Mutating an antibody Fv against ribosomal protein eS27

The starting design was an antibody Fv set against the small ribosomal subunit protein eS27 of Thermoplasma acidophilum. All structures and outcomes described here were predicted by a model, and none was measured.

Target sequence: MADVKFVKPKNINGHFVKIKCRDCGNVQVVFARPSSTVTCNICGATIAKPTGGILATSGEVVEVL

Starting design: VH: QVQLVESGGGSVQPGRSLRLSCEASGFTFSDYMMHWVRQPPGKGLEWVSSINQQGTVTAYADSVKGRFTISRDNARNSLYLQMNSLRLEDTAFYYCAKSLSDTGGSVFALDYWGQGTLVTVSS VL: QSVLTQPPSASGTPGQRVTISCSGSSSNVDRYPVYWYQQLPGTAPKLLIYRNDERPSGVPDRFSGSRSGTSASLAISGLRSEDEADYYCAALDTSESLRLVFGTGTKVTVL

Here is the predicted structure of the unmutated complex.
């Protein structure tokens, strides 16, 4: 099973987080209320999924913006 | 029961092309990243290429970049490797393999492999 | 070019513990998860270990993995004749463009 974390939005409009891909280590900016699956832009691994307004991530949240 | 079956191997001269196919069954193919790994006869394993679920991110070994193209057809549960400008050093068994997980942290853990298809490049 | 170096062979008698080293670098083994594969003669590889020390379902617990710095190790305890195979480590490497790198392979012989 993948280690999944839920990231709560700071406010109704959401915010951005930096997520580190656990497979390749790439860090990318992800919106905390994503509308679709978020893919690591280097290795292609799925790093985040939407869950009805809350971000579910298998990556490491390294910064909340 | 996960099953991956490669086909399309054969003997060709240098400079020619081949297209390999991998038919998948026993799992939801579109949920997983897919990979090609090769093994020259009597030698070790060499990664060739990977493709994400949507086909939007690909990666290639430097030795094949520009010559090989990975692709997938999720409606047909099929993975492909187009191999152009083949060289002697491309002679190998070619395996398709599936990622263990559909989420990050283990997409390069290759939990099921096909039987392999032999590609021989010789003059 | 990054290479994961393994001893070419290892041996033991039934019931013994055999270890296989995998030497990498700061651009691969020290940074990225290590995987181990078993390849029985004439067959495709089988995943034994992922994320350094985790076993997929169906892999017996006598197979264990570890990583320290730029080196990783596979241990086979309670060695059995069916363990006679080639073993490969693997890890991502990003010293240049992203790639998956396999080790040179170790043939395990059961005496």
């Amino acid at each position: 099973m993948a280690d999944v974390k839920f990231v709560k939005p700071k406010n109704i409009n959401g915010h951005f987080v930096k997520i580190k891909c656990r497979d390749c280590g790439n860090v990318q900016v992800v919106f905390a209320r994503p509308s679709s699956t978020v893919t690591c832009n280097i290795c292609g691994a799925t790093i985040a999924k939407p869950t009805g307004g809350i971000l579910a991530t298998s990556g490491e949240v390294v910064e909340v913006l | 029961q996960v099953q991956l079956v490669e086909s399309g191997g054969g003997s060709v001269q240098p400079g020619r092309s081949l297209r390999l196919s991998c038919e998948a069954s026993g799992f939801t193919f579109s949920d997983y990243m897919m990979h090609w790994v090769r093994q020259p006869p009597g030698k070790g394993l060499e990664w060739v290429s990977s493709i994400n679920q949507q086909g939007t991110v690909t990666a290639y070994a430097d030795s094949v970049k520009g010559r090989f193209t990975i692709s997938r057809d999720n409606a047909r549960n099929s993975l492909y490797l187009q191999m152009n400008s083949l060289r002697l050093e491309d002679t190998a068994f070619y395996y398709c393999a599936k990622s263990l997980s559909d989420t990050g942290g283990s997409v390069f853990a290759l939990d099921y492999w096909g039987q392999g298809t032999l590609v021989t490049v010789s003059s | 070019q990054s290479v994961l170096t393994q001893p070419p062979s290892a041996s033991g008698t039934p019931g013994q513990r055999v270890t296989i080293s995998c030497s990498g670098s700061s651009s691969n083994v020290d940074r990225y998860p290590v995987y181990w594969y078993q390849q029985l003669p004439g067959t495709a590889p089988k995943l034994l270990i992922y994320r350094n020390d985790e076993r997929p379902s169906g892999v017996p617990d006598r197979f264990s993995g570890s990583r320290s710095g730029t080196s990783a190790s596979l241990a086979i305890s309670g060695l059995r004749s069916e363990d006679e195979a080639d073993y490969y480590c693997a890890a991502l490497d990003t010293s240049e463009s992203l790639r998956l790198v396999f080790g040179t392979g170790t043939k395990v012989t059961v005496l």

Numbering runs sequentially along each chain. Antibody residues are marked heavy or light, and unmarked residues belong to the target.

The Fv sat mainly on the loops containing Asp23 and Cys43, with CDR-H3 supplying most of the contacts. Heavy Asp102 formed a salt bridge with Lys49, and the backbone of heavy Gly104 hydrogen-bonded to Thr46 and Ser58. The backbone of heavy residues 105 to 107 bonded to Asp23, while heavy Phe108 lay against Asp23 and Cys43. Alongside, heavy Asn52 and Val57 covered Gly44, light Tyr32 and Leu92 met Cys24, and light Leu98 rested on Ile42 and Cys43.

1. Mutating heavy aspartate 102 to glycine made the modelled interface deteriorate. The aspartate had paired with Lys49 from CDR-H3, and with glycine the complex could not be placed reliably. Losing the charge and loosening the backbone were both plausible causes. The starting design remained the current lead.

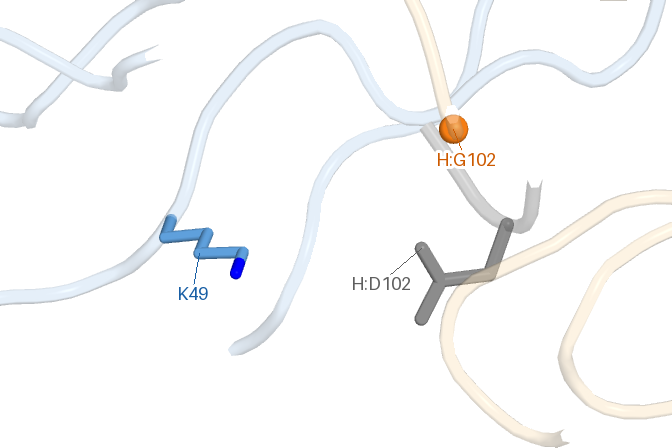
Heavy aspartate 102 to glycine beside Lys49, with the old side chain in gray, the new residue in orange and the target in blue. Only one of the repeated predictions is pictured each time, with dashes for its possible hydrogen bonds; some don't hold up in repeat predictions, and the text doesn't count them.

2. Heavy aspartate 102 to serine was computed to be unfavorable, again leaving no trustworthy arrangement. Serine is polar and less flexible than glycine, but it cannot form a salt bridge. The two results together suggested that the missing negative charge near Lys49 was the problem.

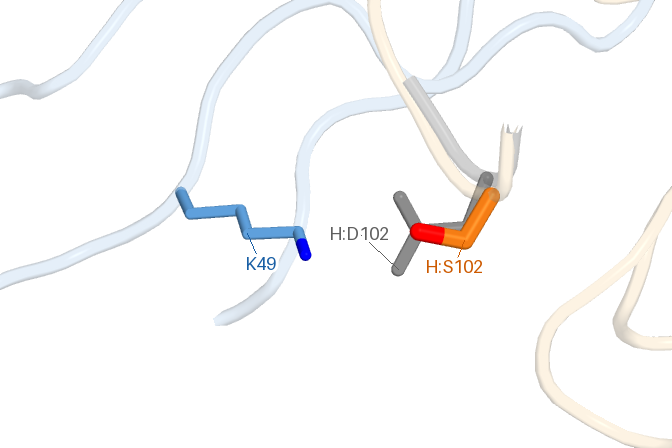
Heavy aspartate 102 to serine near Lys49, with the candidate laid onto the earlier design's pose.

3. This candidate combined heavy serine 106 to proline, heavy phenylalanine 108 to tryptophan and light leucine 98 to phenylalanine, and the modelled interface deteriorated. No dependable placement emerged. Proline lacks the amide hydrogen that heavy Ser106 could offer Asp23, and the larger aromatics may have crowded Cys43, but the mutations could not be judged separately.

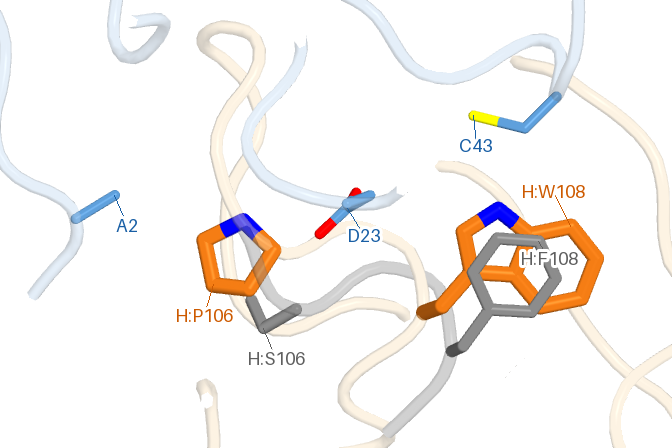
Heavy phenylalanine 108 to tryptophan and serine 106 to proline, with Ala2, Asp23 and Cys43.

4. With heavy aspartate 102 to glutamate and heavy threonine 103 to aspartate, the modelled interface improved. The salt bridge to Lys49 moved along the loop to heavy Asp103, which also touched Met1, where the threonine had made only glancing contacts. Heavy Glu102 merely brushed Thr46, and heavy Phe108 lost contact with Asp23. Lys49 thus seemed able to take its acidic partner from either position. Both mutations entered the current lead.

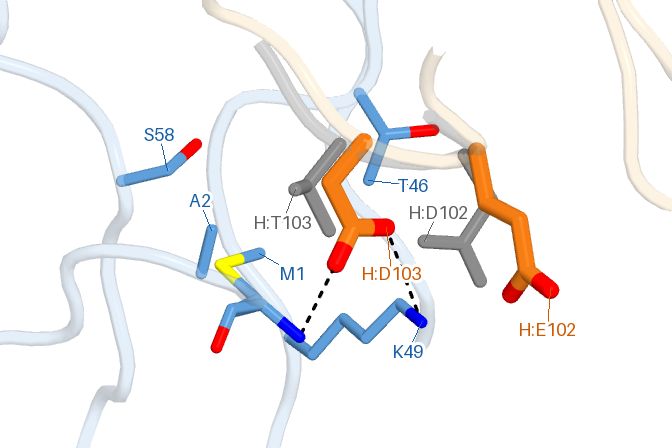
Heavy threonine 103 to aspartate and aspartate 102 to glutamate, with Met1, Thr46 and Lys49.

5. Light tyrosine 32 to arginine was computed to be favorable. From CDR-L1, the tyrosine had leaned on Cys24 and bonded to its backbone. The arginine instead bonded to the backbone of Arg22 and Asp23 and lay against both Asp23 and Cys24. Light Leu92 also gained contact with Asp23, and heavy Gly104 bonded to Ser58. A long side chain with several hydrogen-bond donors suits exposed carbonyls, which probably outweighed the like charge of nearby Lys20. This candidate became the current lead.

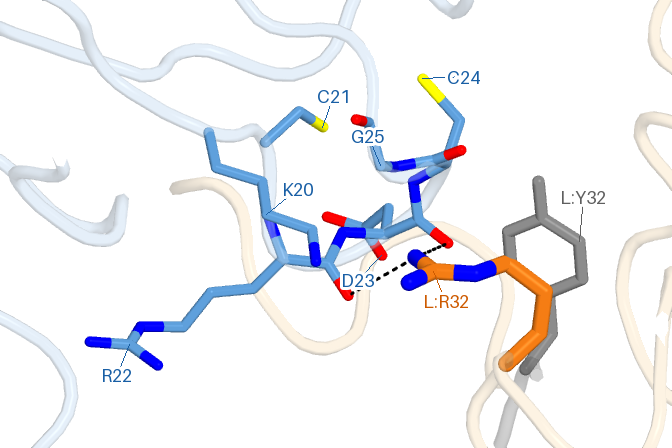
Light tyrosine 32 to arginine along the target stretch from Lys20 to Gly25.

6. Changing light proline 33 to serine caused the modelled interface to deteriorate. The proline had only grazed Arg22 and Asp23, and the serine made no lasting contact, but neighboring light Arg32 stopped resting on Asp23. The rigid ring may have been holding the arginine in position.

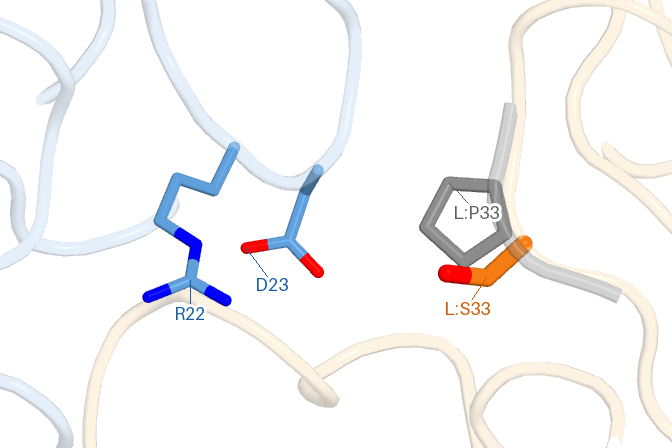
Light proline 33 to serine near Arg22 and Asp23.

7. Light tyrosine 35 to arginine was computed to be unfavorable. Both side chains only skimmed Asp23, so the added positive charge brought no salt bridge, and light Arg32 again lost its packing against that residue. Being near an acid was apparently not enough to make an arginine useful.

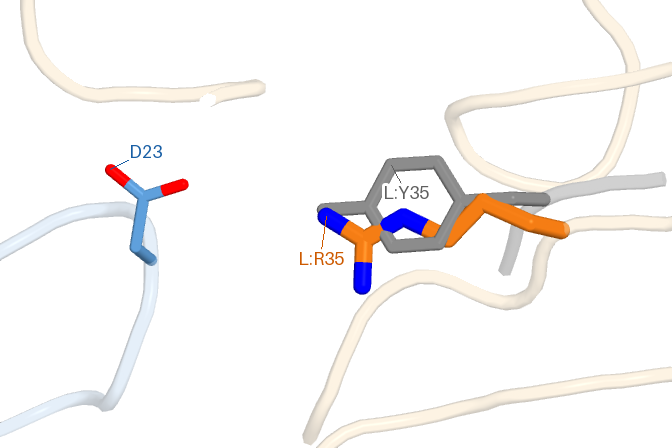
Light tyrosine 35 to arginine near Asp23.

8. When heavy aspartate 103 to threonine was joined by light arginine 32 to phenylalanine and light proline 33 to asparagine, the modelled interface deteriorated. Heavy Thr103 touched Thr46 but gave up the Lys49 salt bridge. Light Phe32 kept only the Cys24 contact, having no side-chain donors for the target backbone, and light Asn33 hardly reached Arg22. Light Leu98 gained Cys24 while light Leu92 lost Asp23. The lost polar contacts were the likely cost, though no single mutation could be blamed.

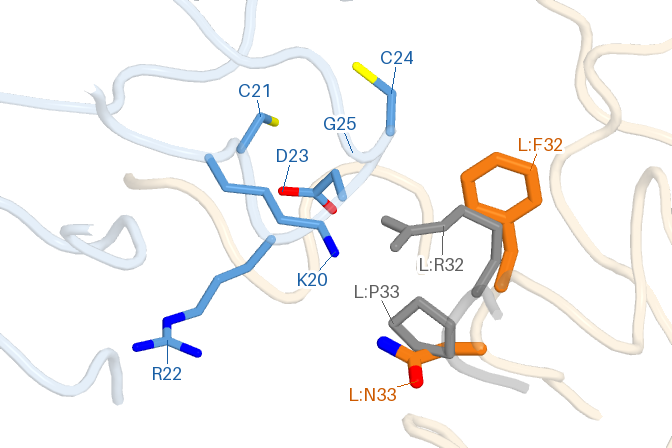
Light arginine 32 to phenylalanine and proline 33 to asparagine, with Lys20 through Gly25.

9. Heavy asparagine 52 to tyrosine was computed to be strongly unfavorable. The asparagine, in CDR-H2, had sat against Gly44, and the candidate could not be docked with any confidence. Packing against a glycine means approaching its backbone closely, so there was probably no room for an aromatic ring.

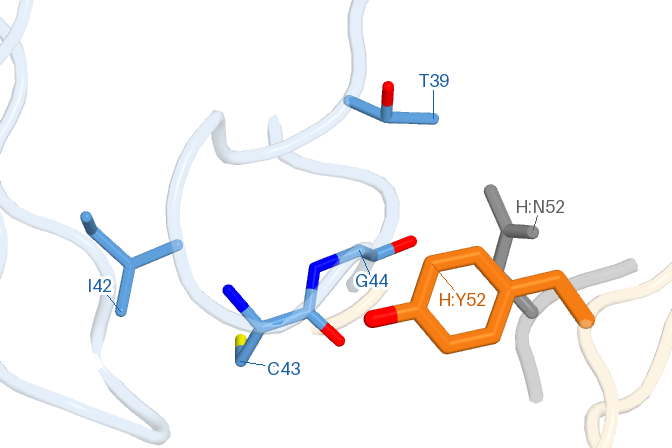
Heavy asparagine 52 to tyrosine, with Thr39, Ile42, Cys43 and Gly44.

10. After mutation of heavy serine 106 to arginine, the modelled interface deteriorated sharply. The backbone bond to Asp23 survived, but heavy Gly104 lost its bonds to Thr46 and Ser58, and light Arg32 no longer lay against Asp23. The long, charged side chain gained no contact of its own and seemed to unseat the tip of CDR-H3.

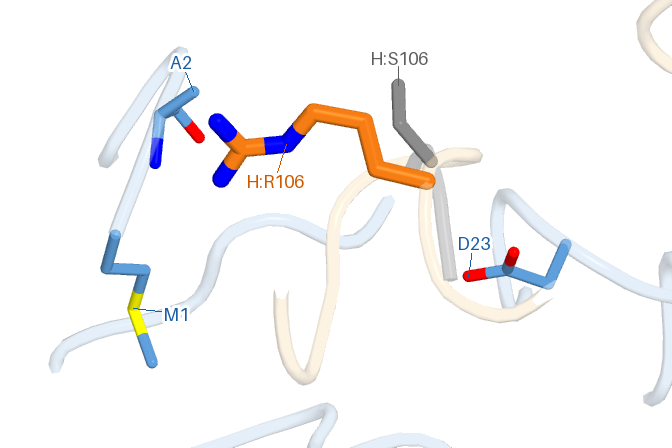
Heavy serine 106 to arginine, with Met1, Ala2 and Asp23.

11. A candidate carrying heavy aspartate 103 to threonine, light arginine 32 to tyrosine and light proline 33 to alanine was computed to be unfavorable. Heavy Thr103 again exchanged the Lys49 salt bridge for contact with Thr46. Light Tyr32 recovered its original bond to Cys24 at the expense of those to Arg22 and Asp23, and light Ala33 stayed clear of the target. The result fitted the earlier preferences for arginine and proline in CDR-L1, without separating them from the lost salt bridge.

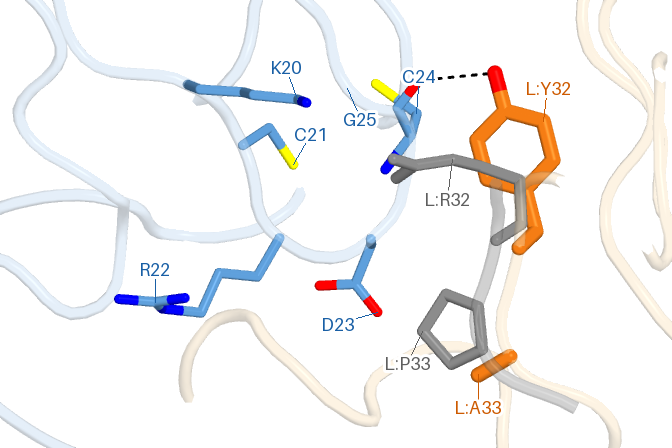
Light arginine 32 to tyrosine and proline 33 to alanine, with Lys20 through Gly25.

12. Light leucine 98 to tyrosine made the modelled interface deteriorate. The new ring in CDR-L3 met Ile42 and Cys43 just as the leucine had, while heavy Phe108 gained contact with Asp23 and light Leu92 lost it. So even an exchange did not explain the outcome.

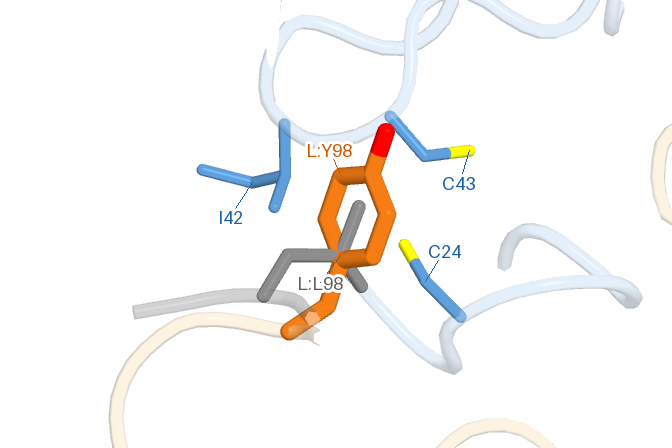
Light leucine 98 to tyrosine, with Cys24, Ile42 and Cys43.

13. Three heavy-chain mutations, aspartate 103 to tryptophan, serine 106 to leucine and valine 107 to threonine, were together computed to be favorable. Heavy Trp103 spread across Ala2, Val4, Thr46, Ala48, Lys49, Ala56, Thr57 and Ser58, while heavy Glu102 took over the Lys49 salt bridge. Heavy Leu106 kept the backbone bond to Asp23 and added nonpolar contact with Met1 and Ala2. Heavy Thr107 also kept its backbone bond, and traded the valine's packing on Asp23 and Ala45 for a side-chain hydrogen bond to Asp23. Elsewhere, light Arg51 bonded to the Met1 backbone, heavy Phe108 regained Asp23, and light Leu98 lost Ile42. The gain plausibly came from burying more surface while keeping both charged target residues partnered, though each mutation's share was unknown. All three passed into the current lead.

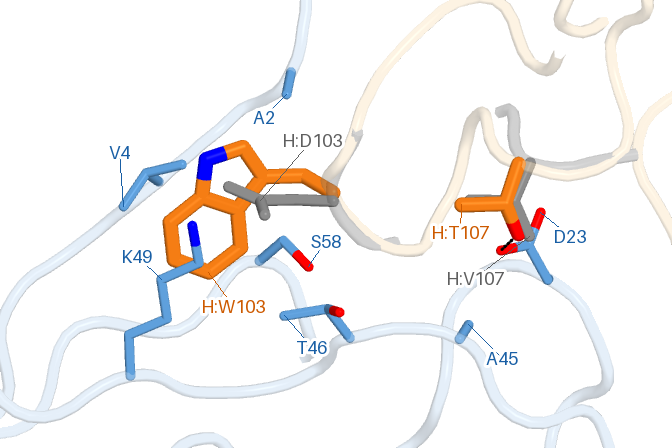
Heavy aspartate 103 to tryptophan and valine 107 to threonine, with Ala2, Val4, Asp23, Thr46, Lys49 and Ser58.

14. With heavy serine 101 to aspartate, heavy tryptophan 103 to aspartate and light proline 33 to serine, the modelled interface deteriorated severely. No credible complex was obtained. Heavy Ser101 had only brushed Ala2, but the candidate removed the broad tryptophan contact, put three acids in a row and repeated an unfavorable light-chain mutation. Any of these could have contributed.

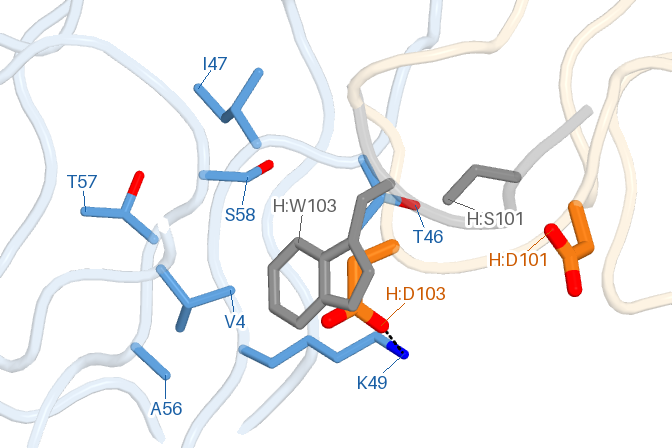
Heavy tryptophan 103 to aspartate and serine 101 to aspartate, with Val4, Thr46, Lys49 and Ser58.

15. Heavy tryptophan 103 to aspartate, paired with heavy phenylalanine 108 to tyrosine, was computed to be highly unfavorable. Heavy Asp103 touched only Thr46 and Ser58 and did not recover its salt bridge. Heavy Gly104 lost its bond to Thr46, heavy Leu106 left Met1, and heavy Val57 left Cys43. Heavy Tyr108 kept the phenylalanine's contacts and added a bond to the Cys43 backbone, but neither this nor scattered gains at Arg22, Ile42 and Ala45 compensated. Losing the tryptophan was the likelier cause, although it was never tested alone.

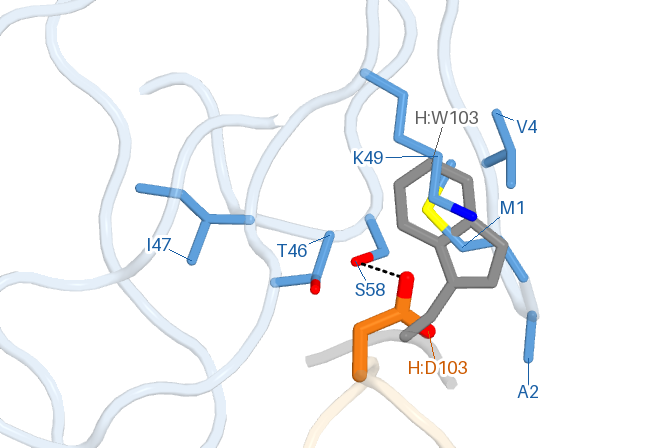
Heavy tryptophan 103 to aspartate, with Val4, Thr46, Lys49 and Ser58.

The best design overall was candidate 13, carrying heavy Glu102, Trp103, Leu106 and Thr107 together with light Arg32. Its modelled interface was much improved over the start and was predicted with moderate confidence.

Final design: VH: QVQLVESGGGSVQPGRSLRLSCEASGFTFSDYMMHWVRQPPGKGLEWVSSINQQGTVTAYADSVKGRFTISRDNARNSLYLQMNSLRLEDTAFYYCAKSLSEWGGLTFALDYWGQGTLVTVSS VL: QSVLTQPPSASGTPGQRVTISCSGSSSNVDRRPVYWYQQLPGTAPKLLIYRNDERPSGVPDRFSGSRSGTSASLAISGLRSEDEADYYCAALDTSESLRLVFGTGTKVTVL

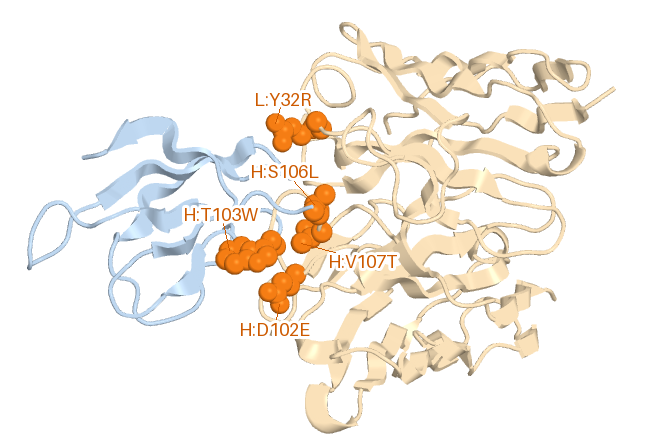
The whole final complex, with the target in pale blue, the Fv in pale orange and the side chains that differ from the start as orange spheres.

For this target, the predictions favored a CDR-H3 that brought an acid to Lys49, finally from heavy 102, and a large aromatic at heavy 103 to cover the surface around Val4, Thr46 and Ala56. They favored keeping the backbone bonds of heavy 104 to 107 with Thr46, Ser58 and Asp23. The best combination added leucine at heavy 106 against the target's N-terminus and a small hydroxyl side chain at heavy 107 for Asp23. In the light chain, they favored arginine at 32 for the backbone around Asp23, with proline beside it at 33.

The predictions disfavored leaving Lys49 without an acid, placing arginine at heavy 106 or light 35, and introducing tyrosine at heavy 52 or light 98 against the loop from Ile42 to Gly44. Heavy 108 was best left as phenylalanine, although its replacements were tested only alongside other mutations.